The target is the phosphocarrier protein HPr from Anaerobiospirillum.

Target sequence: MIEVTYKLTDPRGMHARPAGQLVKVLSGFKSSVQLGSGANRVDGKRLLAVMKLAMQQGDDLTLVFEGEDEAEAAKTAEEFLKQNL

Starting nanobody, numbered sequentially along the chain: DVQLVESGGGLVQAGGSLRLSCAASGFTFSDYNMYWGRQAPGKGREWVSGISHDGLMTAYASSVKGRFTISRDNAKNTLYLQMNNLKPEDTALYYCVKGDRKRRPVYGPDLASAYWGQGTQVTVSS

Folding the sequences together gives this model.
Amino acid sequence: MIEVTYKLTDPRGMHARPAGQLVKVLSGFKSSVQLGSGANRVDGKRLLAVMKLAMQQGDDLTLVFEGEDEAEAAKTAEEFLKQNL
Amino acid sequence: DVQLVESGGGLVQAGGSLRLSCAASGFTFSDYNMYWGRQAPGKGREWVSGISHDGLMTAYASSVKGRFTISRDNAKNTLYLQMNNLKPEDTALYYCVKGDRKRRPVYGPDLASAYWGQGTQVTVSS
């Protein structure tokens, strides 16, 4: 199990375009991925669930990976977040 | 060359707080992910926390999550660890750690080939 936290930098927060791209990236891995805002955790492979987090610029996004490819999933998510959010 | 100088350790009662600092030199600090590690008496070294080079991504060992906060100041070449609600099991020598490569992961990296400082002792009494 891998847990990381990322502070969002995009002025529009977790808006539909990067949220959709993130969900597609995460869906390419066998590992389960939970995305969170505080105690609220959602399936990171479900776009509508991710959008319901309503995350804003400066919020801390928590990502929890669990599975055979969790290390690669976490690394890929880190790269995506730094370039797109 | 690479130097990592930890400070801020000490003796504190359970429930107390300490703030560790690490002064870094001999490399471009803002290019590297940085870490805190620790070694309890009679135990092996363990990763405690990591922070990305830009400070935007952080990760914590489960035993310290919610109590410890890693941060960095790239203008001062300094890494920090704020430790709150300290427990006797946090008693250890705490090390500032620099990865051997810029792209080591923030979470739970293999730090066997990393650069470790001399450490600062944290002792938590009941």
């Amino acid at each position: 199990m891998i847990e990381v936290t990322y502070k969002l930098t995009d002025p529009r927060g977790m808006h539909a375009r990067p949220a959709g791209q993130l969900v597609k990236v995460l869906s390419g891995f066998k590992s389960s991925v939970q995305l969170g805002s505080g105690a609220n955790r959602v399936d990171g492979k479900r776009l509508l669930a991710v959008m319901k987090l309503a995350m804003q610029q400066g919020d801390d996004l928590t990502l929890v990976f669990e599975g055979e490819d969790e290390a690669e999933a976490a690394k890929t998510a880190e790269e995506f977040l730094k370039q797109n959010l | 060359d690479v130097q990592l100088v930890e400070s801020g350790g000490g003796l504190v009662q359970a429930g107390g707080s300490l703030r560790l600092s690490c002064a870094a030199s001999g490399f471009t600090f803002s290019d590297y992910n940085m870490y805190w590690g620790r070694q309890a008496p009679g135990k092996g070294r363990e990763w405690v926390s990591g922070i990305s080079h830009d400070g935007l991504m952080t990760a914590y060992a489960s035993s310290v999550k919610g109590r410890f906060t890693i941060s960095r100041d790239n203008a001062k070449n300094t890494l920090y660890l704020q430790m709150n609600n300290l427990k006797p099991e946090d008693t250890a020598l705490y090390y500032c750690v620099k990865g051997d490569r810029k792209r080591r992961p923030v979470y739970g990296p293999d730090l066997a080939s990393a650069y470790w400082g001399q450490g600062t002792q944290v002792t938590v009494s009941s």

All structures and outcomes here are computed predictions, not measurements.

The first candidate makes the edit P105H in the binder's CDR3, where proline has no stable contact with the target. P105H is predicted to be a large gain for binding. The histidine lies against K75, E78 and E79 on a target helix and hydrogen-bonds to E79. Its neighbours engage too: the backbones of binder R104 and Y107 bond to target K82 and E78 respectively, and Y107 meets target A71. Both the new side chain and the release of proline's backbone constraint may contribute. P105H is carried forward in the running best.

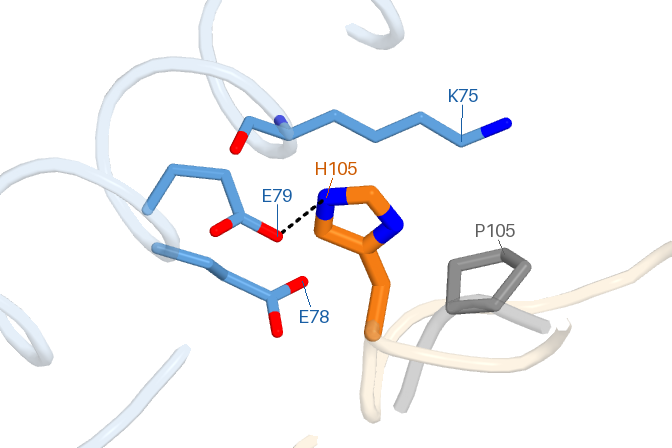
P105H beside target K75, E78 and E79, with the old side chain gray, the new one orange and target residues blue. These views use one predicted model apiece and draw its polar contacts as dashes; a bond that most other predictions lack is treated as absent in the text.

Y107R replaces the CDR3 tyrosine that rests on target I2 and A71 and bonds through its backbone to E78. Predicted binding is greatly weakened relative to the running best. No reliable bound structure emerges, but a flexible, charged arginine is plausibly a poor substitute for a ring on this nonpolar patch. Y107 stays.

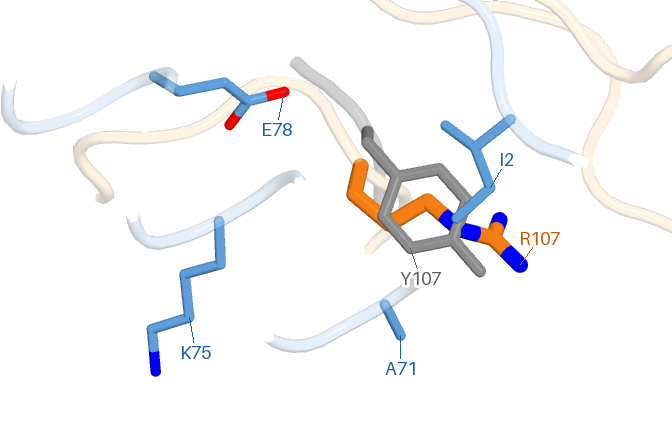
Y107R with target I2, A71, K75 and E78.

H105E puts an acid in place of the histidine that touches target K75, E78 and E79. With H105E, the binder is expected to grip the target far worse. Glutamate only grazes K75 and E78, the bond to E79 is gone, and binder Y107 loses its backbone bond to E78. Repulsion from the two target glutamates probably outweighs any attraction to the lysine.

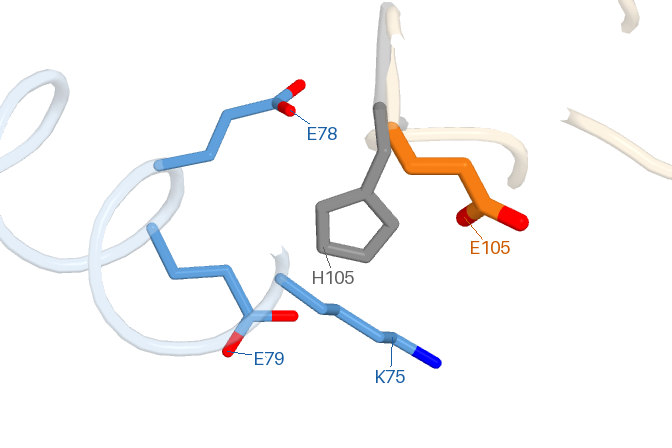
H105E with target K75, E78 and E79.

Y107K exchanges the ring lying on target I2 and A71 for a lysine. The edit is a large predicted loss for binding. The complex cannot be modelled with confidence, as with arginine, and together the two results suggest that a long chain ending in a positive charge cannot supply the packing this site needs.

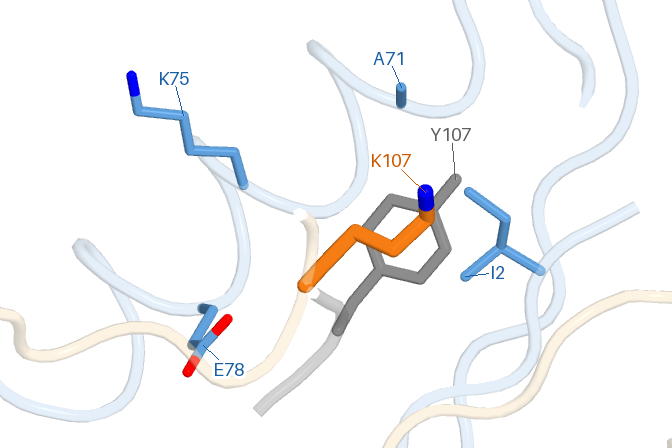
Y107K with target I2, A71, K75 and E78.

H105K places a full positive charge where histidine lies across target K75, E78 and E79. The prediction is much weaker binding than for the running best, with no dependable placement of the binder. Lysine could in principle pair with either glutamate, so opposite charge alone appears insufficient. The ring's shape may matter, as may the nearby positive charge of target K75.

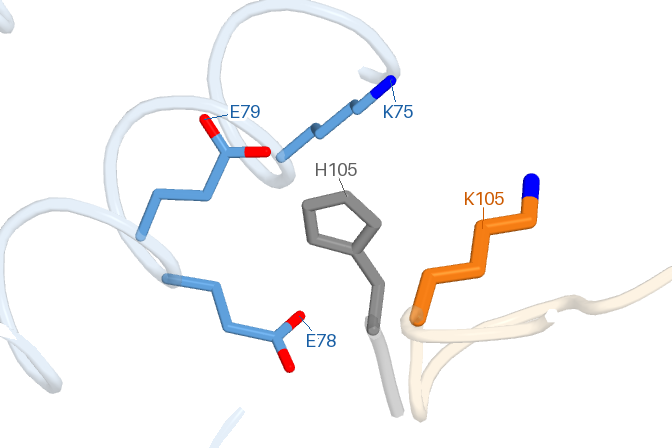
H105K with target K75, E78 and E79.

L56I alters CDR2, where leucine contacts Y6 and K7 on a target strand and shares a backbone hydrogen bond with K7. With L56I, the binder is predicted to hold the target far less well. Its bound position is uncertain, so contacts cannot explain the result. Isoleucine branches closer to the backbone, which might hinder the pairing in this design.

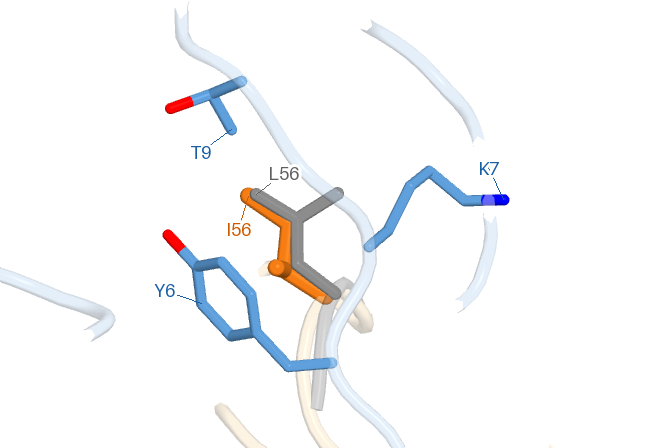
L56I with target Y6, K7 and T9.

H105M substitutes a flexible, nonpolar side chain for the histidine bonded to target E79. H105M is computed to be a large loss for binding, and it yields no trustworthy complex. Methionine has comparable bulk but cannot donate that hydrogen bond, which suggests that filling space is not enough on this charged helix.

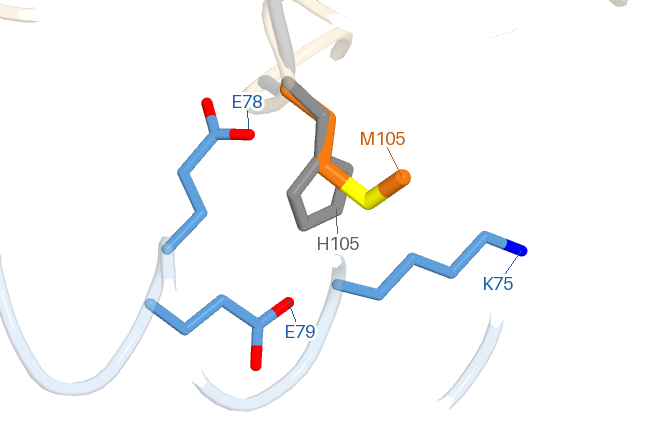
H105M with target K75, E78 and E79.

A59K lengthens a CDR2 alanine that only brushes target E3 and V4. Modelled binding falls far below that of the running best. No convincing binding arrangement is found, despite the possibility of a salt bridge to E3. A small residue may be needed here to let the binder's backbone approach the target strand.

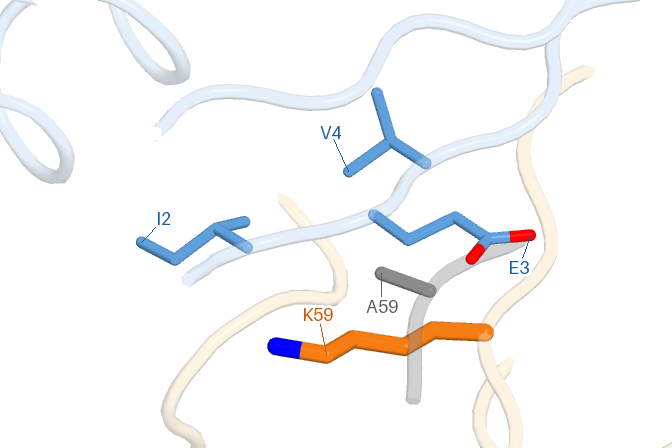
A59K with target I2, E3 and V4.

M57F changes the CDR2 methionine that reaches from target V4 and Y6 on the strand to E78 on the helix. With M57F, the binder is expected to grip the target worse. Phenylalanine keeps those contacts and adds target L81 and K82, but CDR3 pays for it: H105 loses its bond to target E79, V106 its backbone bond to target E78, and Y107 its contact with target A71. The rigid ring seems to disturb the neighbouring loop's fit. The running best still carries only P105H.

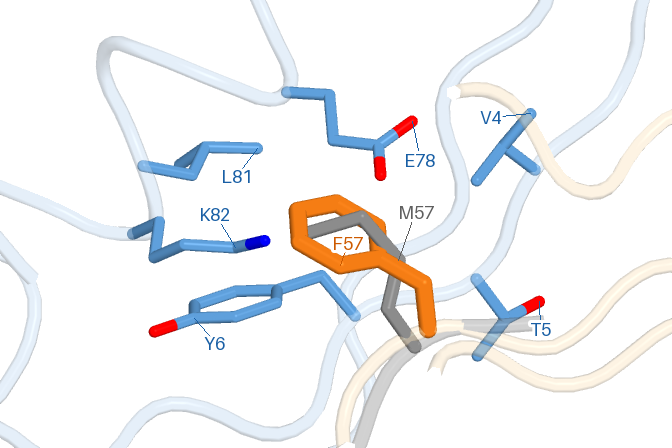
M57F with target V4, Y6, E78, L81 and K82.

T58A trims a CDR2 threonine whose contact is a backbone-to-backbone hydrogen bond with target T5. T58A is a large predicted gain for binding. That bond survives, and the adjoining framework joins in: binder Y60 packs against target E3 and pairs with its backbone, while binder S62 meets target M1. Removing the branched side chain probably lets the two strands lie together over a longer stretch. T58A joins P105H in the running best.

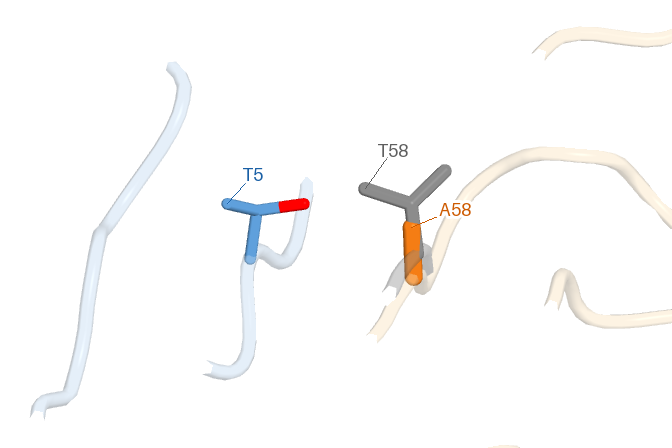
T58A with target T5.

L56M puts an unbranched side chain in place of the leucine resting on target Y6 and K7. Predicted binding is weakened relative to the running best. Methionine retains the backbone bond and the packing with K7 but loses Y6, so leucine's forked tip likely covers this part of the strand better. L56 stays.

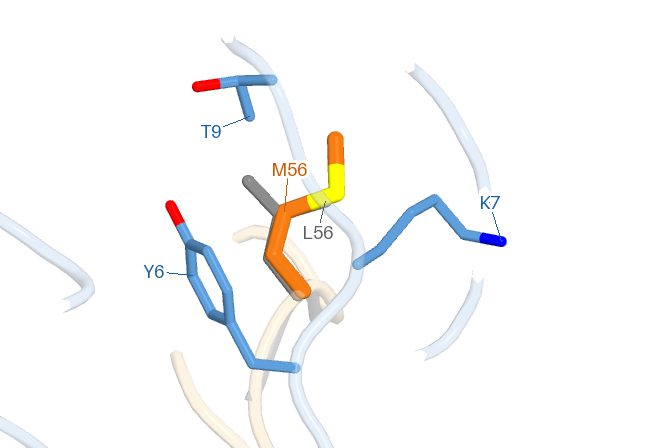
L56M with target Y6, K7 and T9.

V106S makes a small polar residue of the CDR3 valine whose backbone bonds to target E78. With V106S, the modelled grip on the target is far worse, and the binder cannot be placed reliably. Serine has the same backbone groups, so valine's side chain may serve to hold the loop in a shape that presents them.

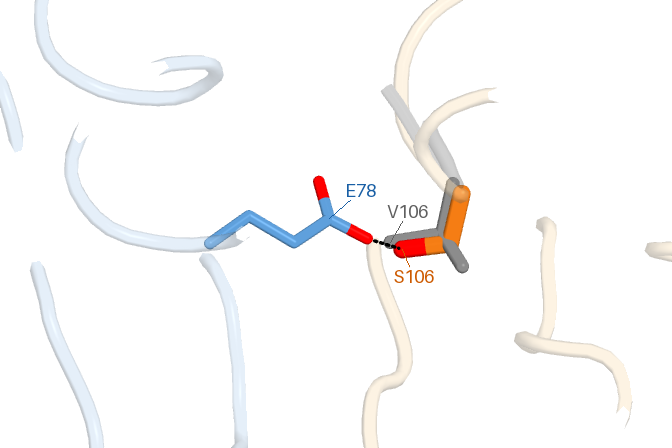
V106S with target E78.

R104S shortens the CDR3 arginine that bonds through its backbone to target K82. The edit is predicted to be a large loss for binding. Serine lacks that bond and only skims target E78, and farther away binder Y60 stops packing against target E3. Arginine may support the loop's shape or offer a favorable charge near the helix's glutamates; the contacts do not settle which.

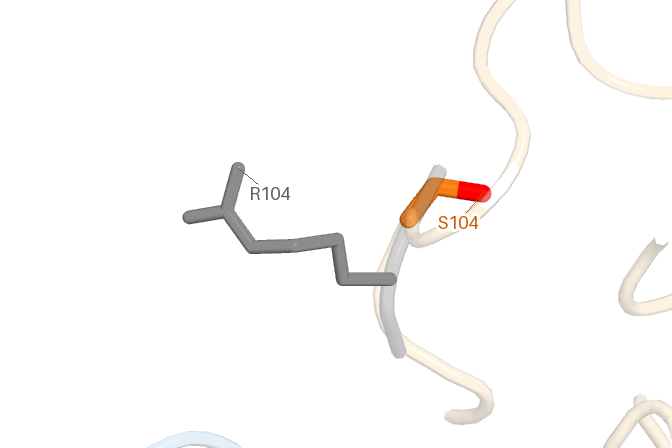
R104S, with no target residue close enough to be drawn.

H105R replaces the histidine on target K75, E78 and E79 with a longer, positively charged hydrogen-bond donor. Computed binding is much weaker than for the running best, and no well-defined complex results. As with lysine, the likely lesson is that a long basic side chain cannot reproduce histidine's compact fit.

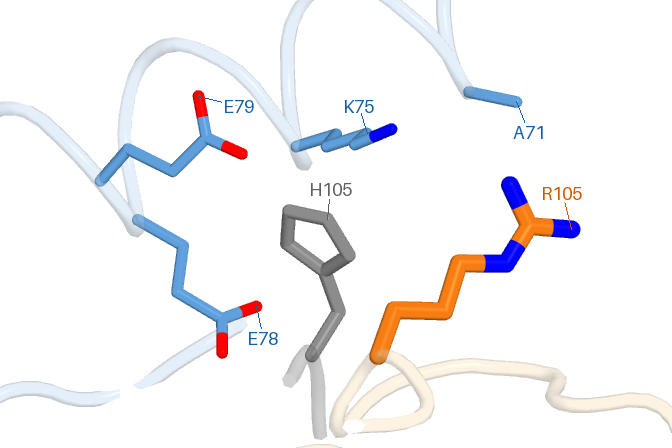
H105R with target A71, K75, E78 and E79.

L56A removes most of the side chain that lies against target Y6 and K7. With L56A, the binder is predicted to grip the target less well. Alanine still touches Y6 and keeps the backbone bond to K7, but no longer packs against K7. Methionine loses the other contact, which suggests that covering both residues is useful.

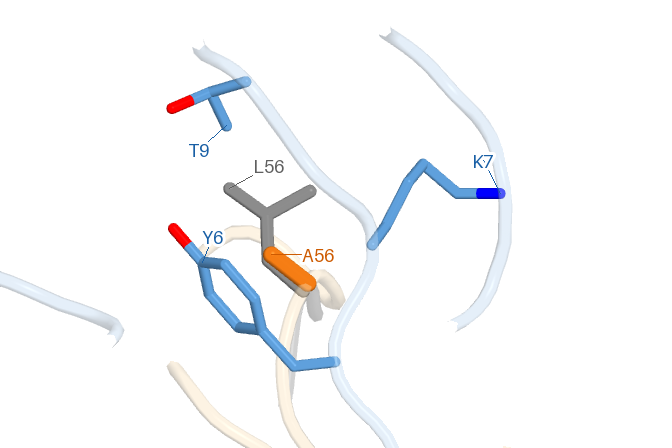
L56A with target Y6, K7 and T9.

H105N offers a small polar amide in place of the ring that spans target K75, E78 and E79. H105N is a large loss for predicted binding. Asparagine makes only glancing contact with E78 and no bond to E79. The framework loosens too, as binder Y60, S62 and K65 lose their packing with target E3, M1 and V64 respectively. Histidine may therefore help seat the whole binder.

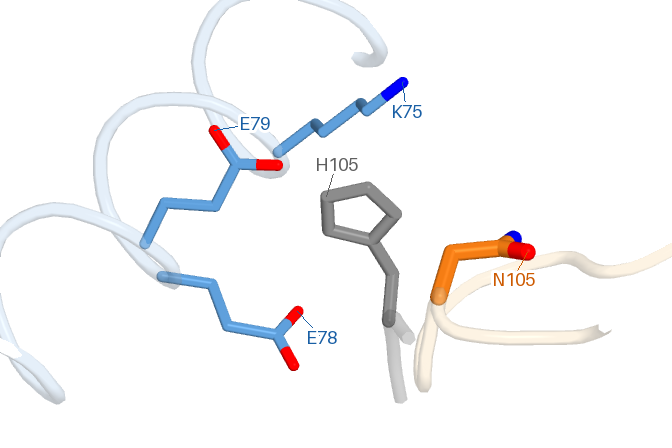
H105N with target K75, E78 and E79.

V106L enlarges the valine that bonds through its backbone to target E78, keeping it nonpolar. Expected binding is greatly weakened relative to the running best. The bond persists, but binder H105 no longer packs against target E78, nor Y107 against target K75, nor Y60 against target E3. Taken with the serine result, this suggests that valine's size and branching near the backbone help position its neighbours.

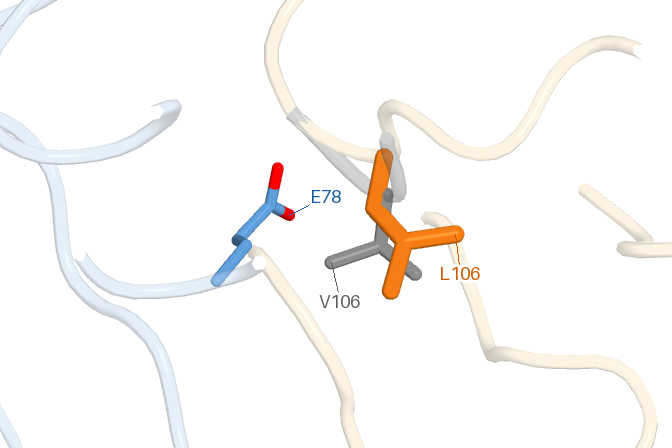
V106L with target E78.

L56I is now tried with T58A present, replacing the leucine that contacts target Y6 and K7. With this edit, the binder's predicted grip is worse. This time isoleucine is modelled with both packing contacts and the backbone bond to K7, so the contacts do not explain the loss. The penalty is milder than before, perhaps because the longer strand pairing makes the interface more tolerant.

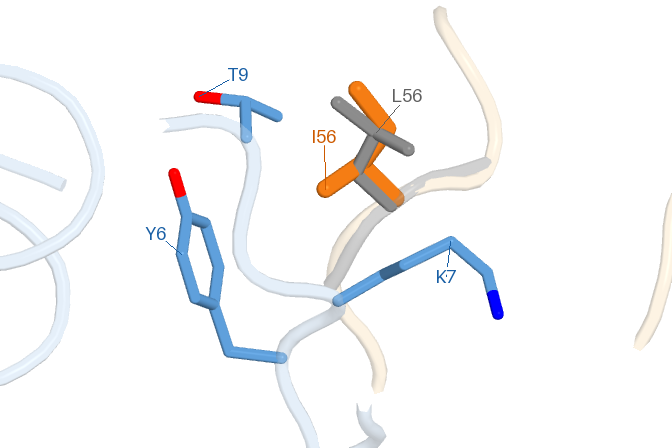
L56I in the T58A background, with target Y6, K7 and T9.

H105W sets a larger ring where histidine touches target K75, E78 and E79. H105W is computed to be a large loss for binding. Tryptophan still lies against K75 and E78, but it hydrogen-bonds to the backbone of K75 and leaves E79 untouched. A ring with a donor apparently is not enough unless its geometry directs that donor to E79. H105 stays.

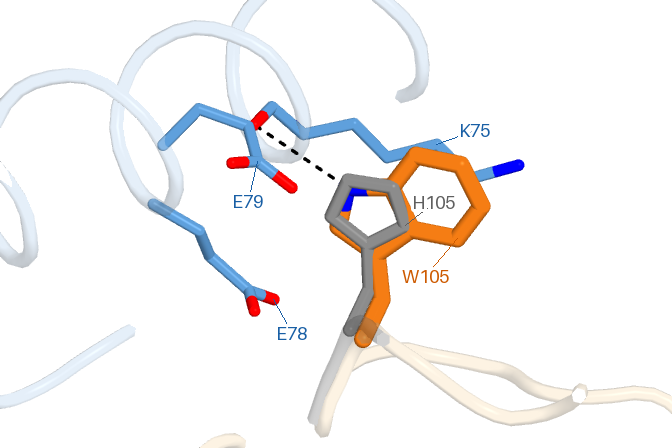
H105W with target K75, E78 and E79.

The best design overall combines P105H and T58A and is predicted to bind far better than the starting nanobody, with a confidently modelled interface.

Final sequence: DVQLVESGGGLVQAGGSLRLSCAASGFTFSDYNMYWGRQAPGKGREWVSGISHDGLMAAYASSVKGRFTISRDNAKNTLYLQMNNLKPEDTALYYCVKGDRKRRHVYGPDLASAYWGQGTQVTVSS

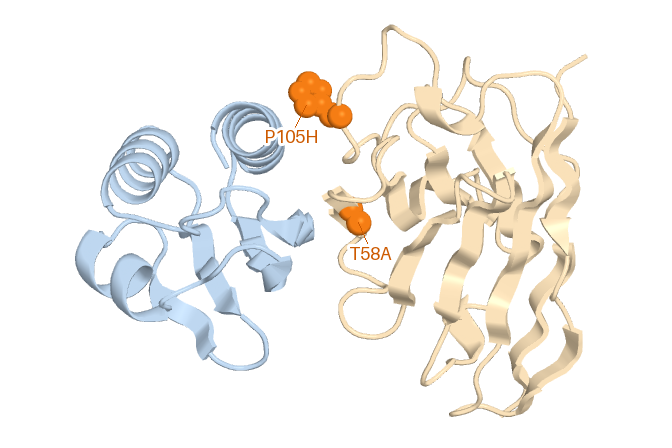
The whole final complex, with the target pale blue, the binder pale orange and the side chains changed by P105H and T58A as orange spheres.

The predictions favor a binder that engages both the target's first strand and the helix beside it. Along the strand, binder positions 56, 58 and 60 pair backbone to backbone with target K7, T5 and E3. This stretch does best with leucine at 56 to cover target Y6 and K7, small alanines at 58 and 59, and a flexible methionine at 57 reaching target V4, Y6, E78 and L81. Framework S62 and K65 extend the contact to target M1, although K65 sits near the like charge of target R41, a feature no candidate tests.

On the helix, the predictions favor histidine at binder position 105, the only residue tried there that is modelled bonding to target E79. Around it they favor arginine at 104, valine at 106 and tyrosine at 107, whose backbones bond to target K82 or E78, with the tyrosine ring covering target I2, A71 and K75. They argue against long basic side chains at binder positions 59, 105 and 107, an acid at 105, and phenylalanine at 57, where added contacts come at the expense of CDR3. Even conservative swaps at 56 and 106 reduce predicted binding. A residue that touches this target only through its backbone still needs a suitable side chain: trimming it is favored at 58, but costly at 104 and 106.